# Mutating a nanobody against PTS sugar transporter subunit IIB

The target is PTS sugar transporter subunit IIB from Clostridia.

Target sequence: MKIITVCGMGLGTSLMMKMNIESVLKKLGKSAQIDNVDLGSIKGVDADLIIASKEMETRLNSLKCPKIFINNLIDQSELEQKLRDFFKN

Starting nanobody, numbered sequentially along the chain: EVQLVESGGGLVQAGGSLGLSCSASGLTFSEYRFGWYRQAPGKQREFVARIWLVGQTDYADTVKGRFTISRDNAKNTVYLQMNSLKPEDTAVYYCSSRRFPVGTYWGQGTLVTVSS

This is the structural model for those sequences.
């Protein structure tokens, strides 16, 4: 399955978000292709899930793709809880 | 109103094949992920297969290599092709659909019986 992260800011933050998502997915026994895409390119990308910081919500709300917004990117427990809910059923 | 209707269940001999269909209505089909679950008598419902929006698939270990999930967005239909069937595959098979964060919709189920 494919996850897109959306970043308006530097590469370091994008890499840390990807690493955090990969760590949580491994804990959950899941795998995904994770790519970072900027806002200018997001309309043309197919994905199963978008993960972004909460501040991006108003910029991404019109997209049909399922979305998770994270308030604190350092706190993996928020990410883990939301990903567990996403994978339910 | 979302409706999922499974069909194709029946009696089949061990080693045989059977194809299930799930017709979906009342939803924008391409926005949903779909799955198949099964429940044998006296057991909890268990995951069988899932197909993601982008077309990638997941399978339970017990069915890998024997079962194939697919979707046809033009026909609003999800399929489960079941090959090399075993008596342990006997169950009611349920279609599911989900558009996160909304909860899961379920069909009524179709019975598959595999005789030895």
């Amino acid at each position: 399955m494919k996850i897109i992260t959306v970043c308006g800011m530097g590469l370091g933050t994008s890499l840390m978000m990807k690493m955090n998502i990969e760590s949580v997915l491994k804990k959950l026994g899941k795998s995904a292709q994770i790519d970072n895409v900027d806002l200018g390119s997001i309309k043309g990308v197919d994905a199963d899930l978008i993960i972004a910081s909460k501040e991006m919500e108003t910029r991404l709300n019109s997209l049909k793709c399922p979305k998770i917004f994270i308030n604190n990117l350092i706190d993996q427990s928020e990410l883990e809880q939301k990903l567990r809910d996403f994978f339910k059923n | 109103e979302v409706q999922l209707v499974e069909s194709g269940g029946g009696l089949v001999q061990a080693g045989g094949s059977l194809g299930l269909s799930c017709s979906a209505s009342g939803l924008t089909f391409s926005e949903y992920r779909f799955g198949w679950y099964r429940q044998a008598p006296g057991k909890q419902r268990e995951f069988v297969a899932r197909i993601w929006l982008v077309g990638q698939t997941d399978y339970a270990d017990t069915v890998k290599g024997r079962f194939t999930i697919s979707r046809d967005n033009a026909k609003n239909t999800v399929y489960l092709q079941m090959n090399s069937l075993k008596p342990e595959d006997t169950a009611v098979y349920y279609c599911s659909s989900r558009r996160f964060p909304v909860g899961t919709y379920w069909g009524q189920g179709t019975l598959v019986t595999v005789s030895s």

All structures here, and every gain, loss or tie in binding, are computed rather than measured.

## Trp52 to Val

Q: What happens when the binder's Trp52, in CDR2, becomes Val?

A: The candidate is predicted to bind far worse than the starting design. The tryptophan rests against the target's Met1, Asp48, Phe86 and Phe87, while with valine the complex cannot be modelled reliably. The broad ring probably fills a largely hydrophobic site that valine cannot span.

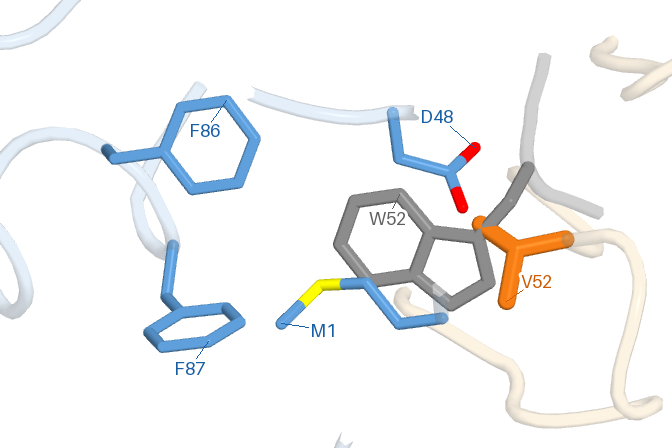
Trp52 to Val beside the target's Met1, Asp48, Phe86 and Phe87, with the old side chain gray, the new one orange and target residues blue. These views use one predicted model apiece and draw its polar contacts as dashes; the description keeps to bonds found in a majority of the models.

## Val54 to Ala

Q: How does Ala compare with Val54 in CDR2?

A: Predicted affinity is lower. Valine nestles against the target's loop residues Asp46, Ala47 and Asp48. Alanine retains the backbone hydrogen bond to Asp48 but gives up that packing, the likely cost.

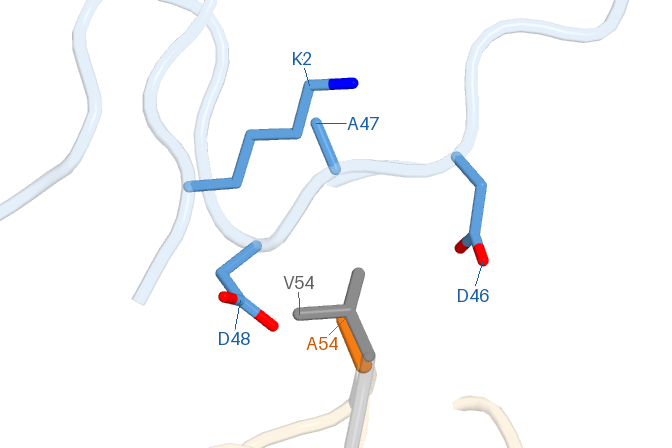
Val54 to Ala, with the target's Lys2, Asp46, Ala47 and Asp48.

## Arg50 to Glu

Q: What does reversing the charge at CDR2's Arg50 do?

A: It sharply lowers predicted affinity. Arg50 lies near the target's Lys30, another positive charge, so glutamate looks attractive on paper. Yet no dependable binding arrangement emerges, and the contacts do not explain why.

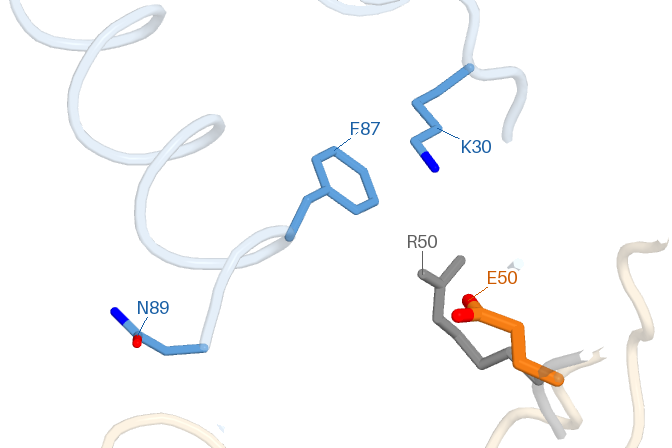
Arg50 to Glu, with the target's Lys30, Phe87 and Asn89.

## Arg99 to Tyr

Q: How does the binder fare with Tyr replacing Arg99 in CDR3?

A: It is predicted to bind much worse. Arginine only grazes the target's Lys64, and tyrosine finds no consistent partner. The binder's Arg98 also loses its hydrogen bond to the target's Phe86 backbone, so the effect may be indirect.

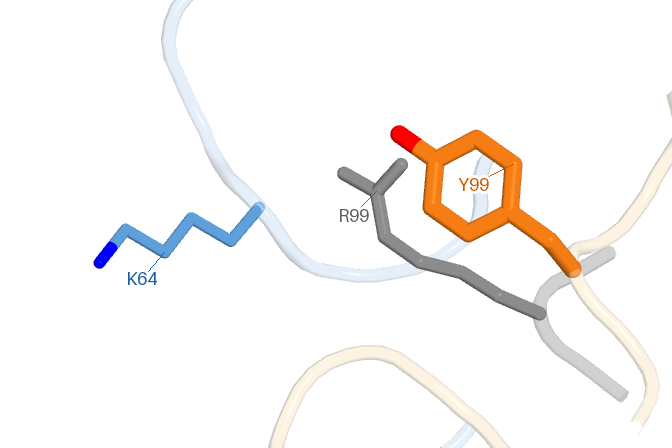
Arg99 to Tyr, with the target's Lys64.

## Phe100 to Asn

Q: What if CDR3 carries Asn in place of Phe100?

A: Predicted affinity falls steeply. Phenylalanine lies against the target's Pro66, Ile68, Asp85 and Phe86, whereas the asparagine candidate has no trustworthy placement. A small polar amide seems ill suited to this mostly nonpolar patch.

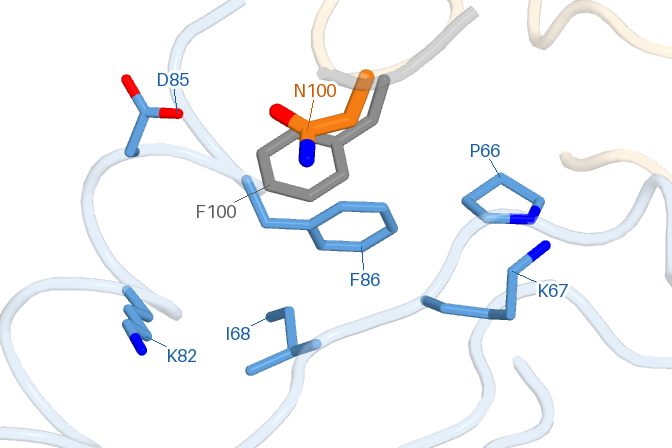
Phe100 to Asn, with target residues including Pro66, Ile68, Asp85 and Phe86.

## Val54 to Leu

Q: What comes of changing the binder's Val54 to Leu?

A: This candidate is predicted to bind far worse. Valine fits against the target's Asp46, Ala47 and Asp48, but leucine leaves the docking uncertain. Since both shrinking and enlarging the side chain hurt, the site probably favors valine's compact, branched shape.

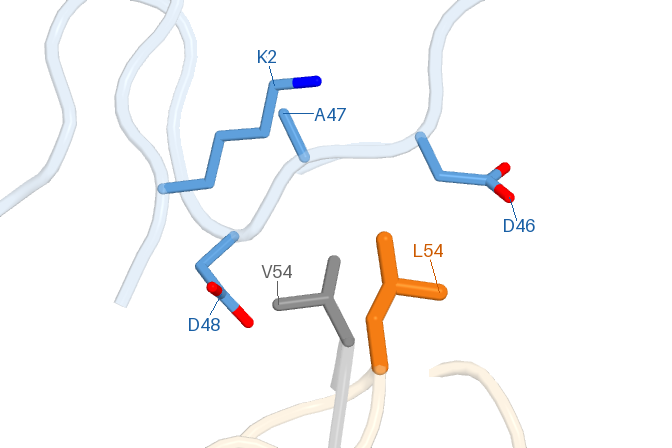
Val54 to Leu, overlaid on the earlier design's pose, with the target's Lys2, Asp46, Ala47 and Asp48.

## Arg98 to Glu

Q: What is the effect of turning CDR3's Arg98 into Glu?

A: Predicted affinity is much lower. Arginine hydrogen-bonds to the backbone of the target's Asp85, Phe86 and Lys88, where a helix ends; glutamate yields no reliable complex. Helix ends like this expose carbonyl oxygens, which should welcome a positive donor and repel a carboxylate.

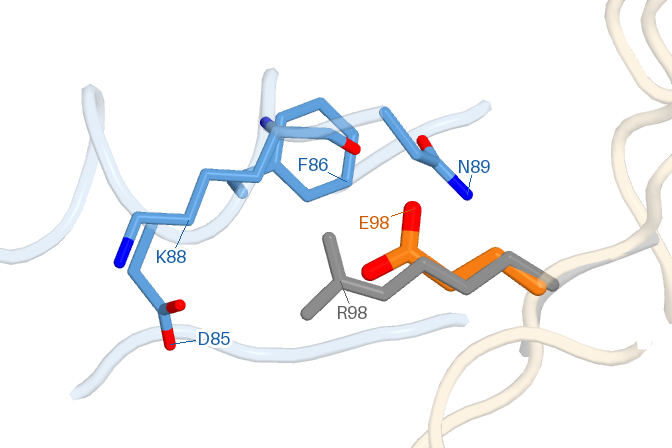
Arg98 to Glu, overlaid on the earlier design's pose, with the target's Asp85, Phe86, Lys88 and Asn89.

## Arg99 to Met

Q: Where does swapping the binder's Arg99 for Met lead?

A: The candidate is predicted to bind worse. Arginine's faint touch on the target's Lys64 gives way to no lasting contact. The binder's Arg98 now leans on target Lys88 but loses its bond to Phe86, and the binder's Phe100 leaves target Pro66. As with tyrosine, the neighbors change, suggesting that Arg99 helps position CDR3.

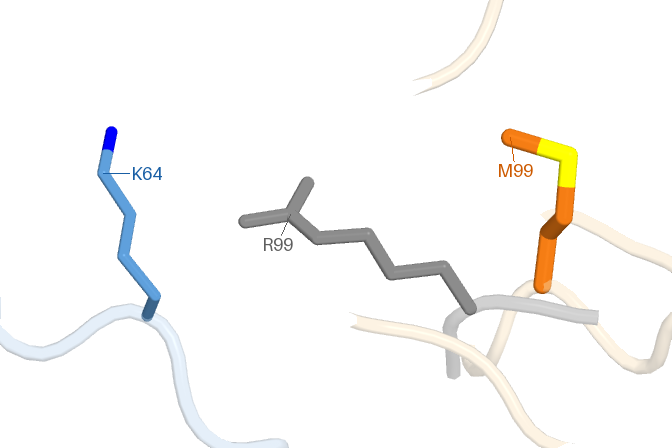
Arg99 to Met, with the target's Lys64.

## Thr104 to Leu

Q: How does Leu perform in place of Thr104 in CDR3?

A: Predicted affinity is essentially unchanged, and the starting design stays the current lead. Both side chains touch the target's Asn89. The binder's Arg33 gains a hydrogen bond to that residue's backbone while its Arg98 loses the one to target Phe86, perhaps an even trade.

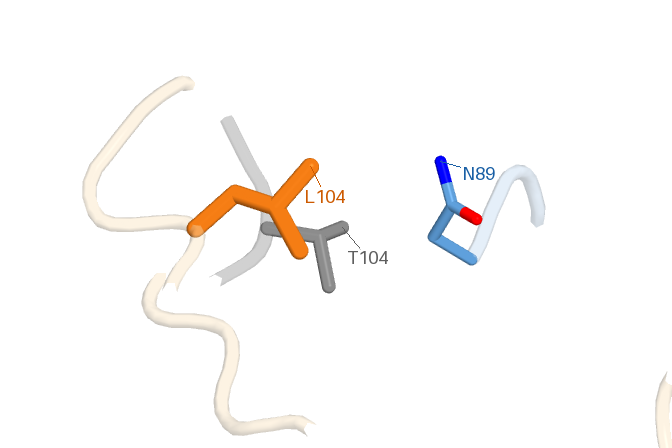
Thr104 to Leu, with the target's Asn89.

## Leu53 to Ile

Q: What happens when CDR2's Leu53 becomes Ile?

A: The candidate is predicted to bind better and becomes the current lead. Isoleucine keeps leucine's backbone hydrogen bond to the target's Asp48 and adds packing against Asp48 and Pro66. The binder's Val54 also reaches target Lys2. Branching closer to the backbone apparently gives a snugger fit.

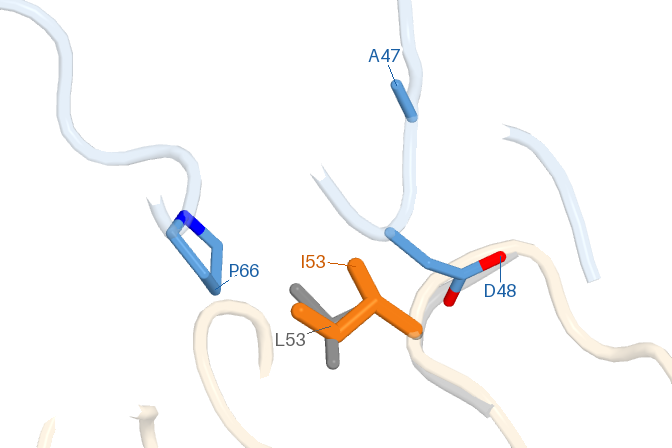
Leu53 to Ile, with the target's Ala47, Asp48 and Pro66.

## Phe100 to Tyr

Q: With Ile53 in place, what does changing the binder's Phe100 to Tyr do?

A: Predicted affinity is higher, so Tyr100 joins Ile53 in the current lead. The ring still meets the target's Ile68, Asp85 and Phe86, though no longer Pro66. The added hydroxyl shows no new hydrogen bond, so the contacts leave the gain unexplained.

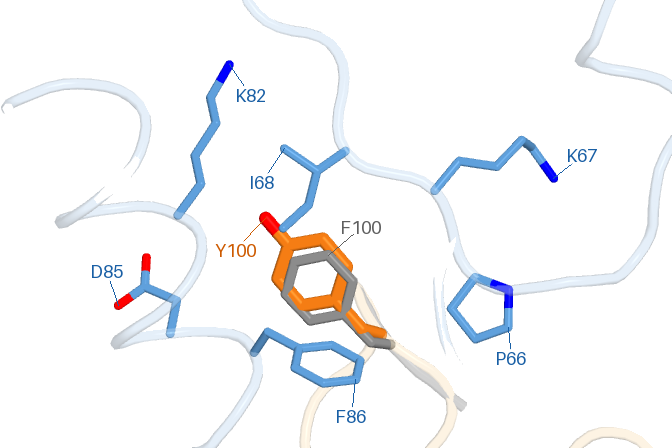
Phe100 to Tyr, with target residues including Pro66, Ile68, Asp85 and Phe86.

## Arg33 to Phe

Q: How does Phe compare with Arg33 in CDR1?

A: It is predicted to bind far worse than the current lead. Arginine's hydrogen bonds to the backbone of the target's Phe86 and Lys88 are replaced by simple packing against Phe86, and the binder's Arg98 loses its bond there too. The binder's Gln56 gains contact with target Met1, and its Arg99 bonds to target Lys64's backbone, but these evidently cannot replace donors at the helix end.

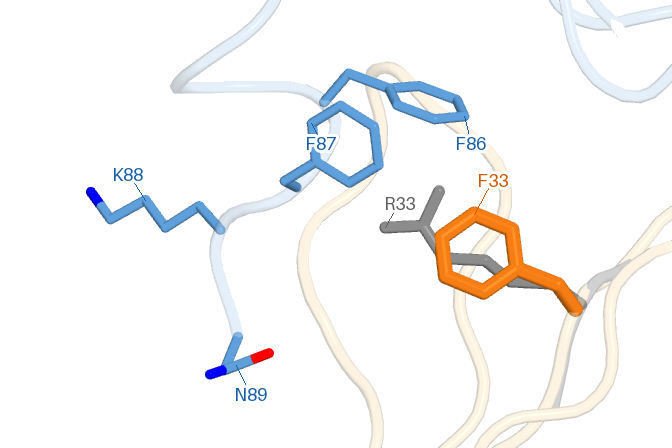
Arg33 to Phe, with the target's Phe86, Phe87, Lys88 and Asn89.

## Trp52 to Arg

Q: What if the binder's Trp52 becomes Arg?

A: Predicted affinity drops a long way. Tryptophan covers the target's Met1, Asp48, Phe86 and Phe87; arginine could in principle pair with Asp48, but gives no credible docking. Together with the valine result, this suggests the site needs a broad aromatic face.

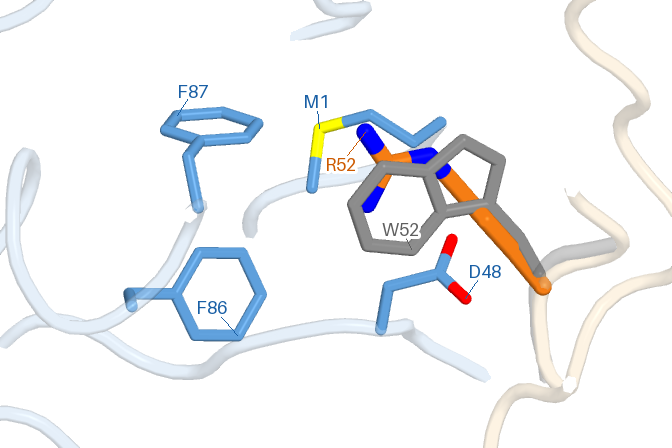
Trp52 to Arg, overlaid on the earlier design's pose, with the target's Met1, Asp48, Phe86 and Phe87.

## Tyr100 to Gln

Q: How does the current lead respond to Gln in place of Tyr100?

A: It is predicted to bind much worse. Glutamine hydrogen-bonds to the target's Asp85 and still touches Phe86, but loses Ile68. Among nearby shifts, the binder's Arg98 loses its bond to target Phe86, and its Arg99 nears the target's like-charged Lys67. The new polar contact seems a poor substitute for the ring.

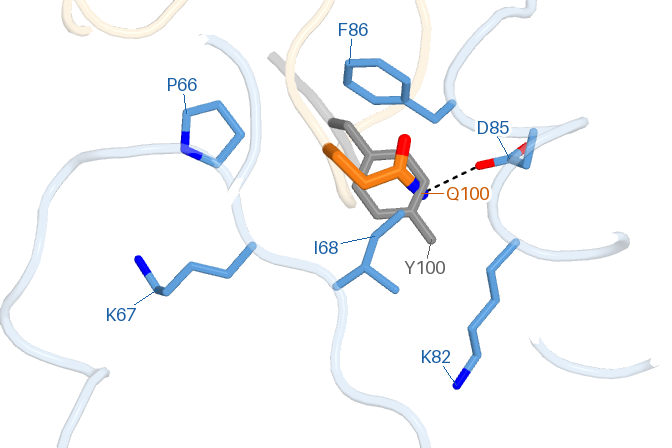
Tyr100 to Gln, with target residues including Lys67, Ile68, Asp85 and Phe86.

## Tyr100 to Ile

Q: What does Ile do in place of the binder's Tyr100?

A: Predicted affinity is lower. Isoleucine holds on to the target's Ile68 and Phe86 but not Asp85, and the binder's Arg99 again approaches target Lys67. Hydrophobic bulk probably does part of the job, without the reach of a flat ring.

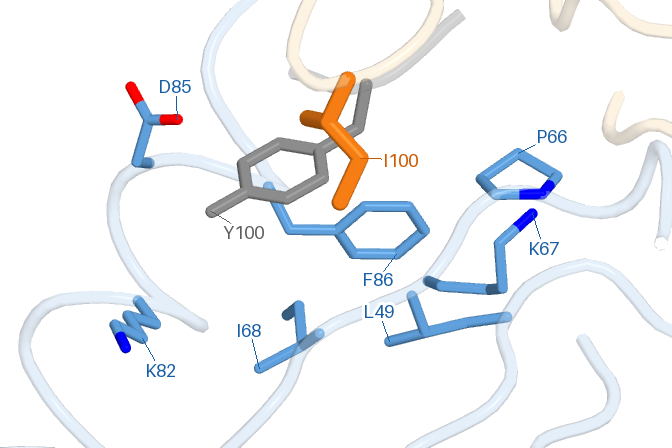
Tyr100 to Ile, with target residues including Lys67, Ile68, Asp85 and Phe86.

## Arg98 to Tyr

Q: What follows from replacing the binder's Arg98 with Tyr?

A: The candidate is predicted to bind worse. Tyrosine bonds to the target's Asp85 backbone and rests against Phe86, but lacks arginine's bonds to Phe86 and Lys88. Among other changes, the binder's Arg33 loses its bond to target Lys88. A lone hydroxyl may partly stand in for arginine, which glutamate, lacking a donor, could not.

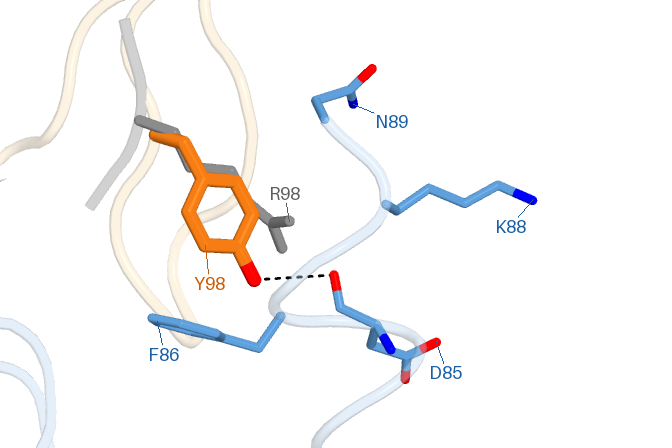
Arg98 to Tyr, with the target's Asp85, Phe86, Lys88 and Asn89.

## Tyr100 to Thr

Q: How does Thr fare in place of the binder's Tyr100?

A: Predicted affinity is far lower. Threonine touches the target's Ile68 and Phe86 but not Asp85. The binder's Val54 also loses target Lys2, and its Arg98 loses the bond to target Phe86. Isoleucine touches the same target residues at a smaller cost, so the amount of nonpolar surface probably matters.

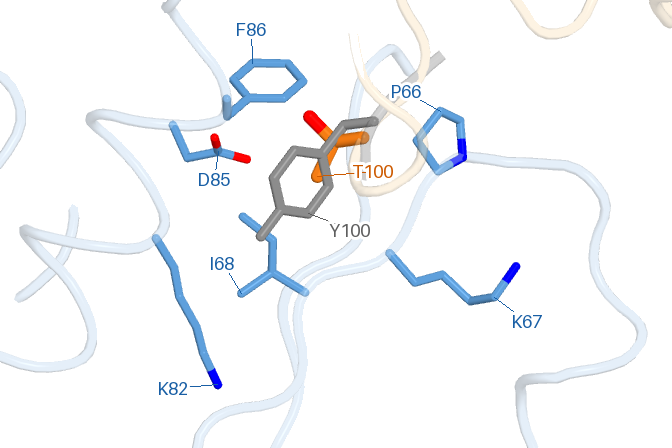
Tyr100 to Thr, with target residues including Pro66, Ile68, Asp85 and Phe86.

## The final design

The best design combines Leu53 to Ile with Phe100 to Tyr. It is predicted to bind far better than the starting nanobody, with a confidently modelled interface.

Final sequence: EVQLVESGGGLVQAGGSLGLSCSASGLTFSEYRFGWYRQAPGKQREFVARIWIVGQTDYADTVKGRFTISRDNAKNTVYLQMNSLKPEDTAVYYCSSRRYPVGTYWGQGTLVTVSS

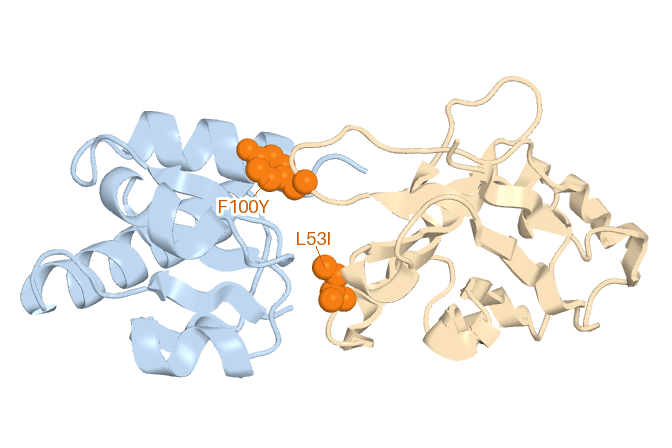
The whole final complex, with the target pale blue, the binder pale orange and the side chains that differ from the start as orange spheres.

## What this target wants from a binder

The predictions favor aromatic rings on either side of the target's Phe86. The binder's Trp52 covers the patch that includes Met1 and Phe87, while position 100 covers Ile68 and Asp85. There, tyrosine does best, followed by phenylalanine; isoleucine falls short, and smaller polar side chains do far worse.

They also favor arginines at binder positions 33 and 98, donating hydrogen bonds to the backbone where the target's last helix ends. Against the target's loop around Asp48, the preference is for Ile53 and Val54, whose backbones bond to that residue while their branched side chains fit closely. Binder position 104 accepts threonine or leucine.

The computed results argue against removing either ring, resizing Val54 or putting acid at position 98. They also warn against replacing the binder's Arg50 or Arg99 on appearances: one sits near a like charge and the other hardly meets the target, yet every substitution tried at either lowers predicted affinity.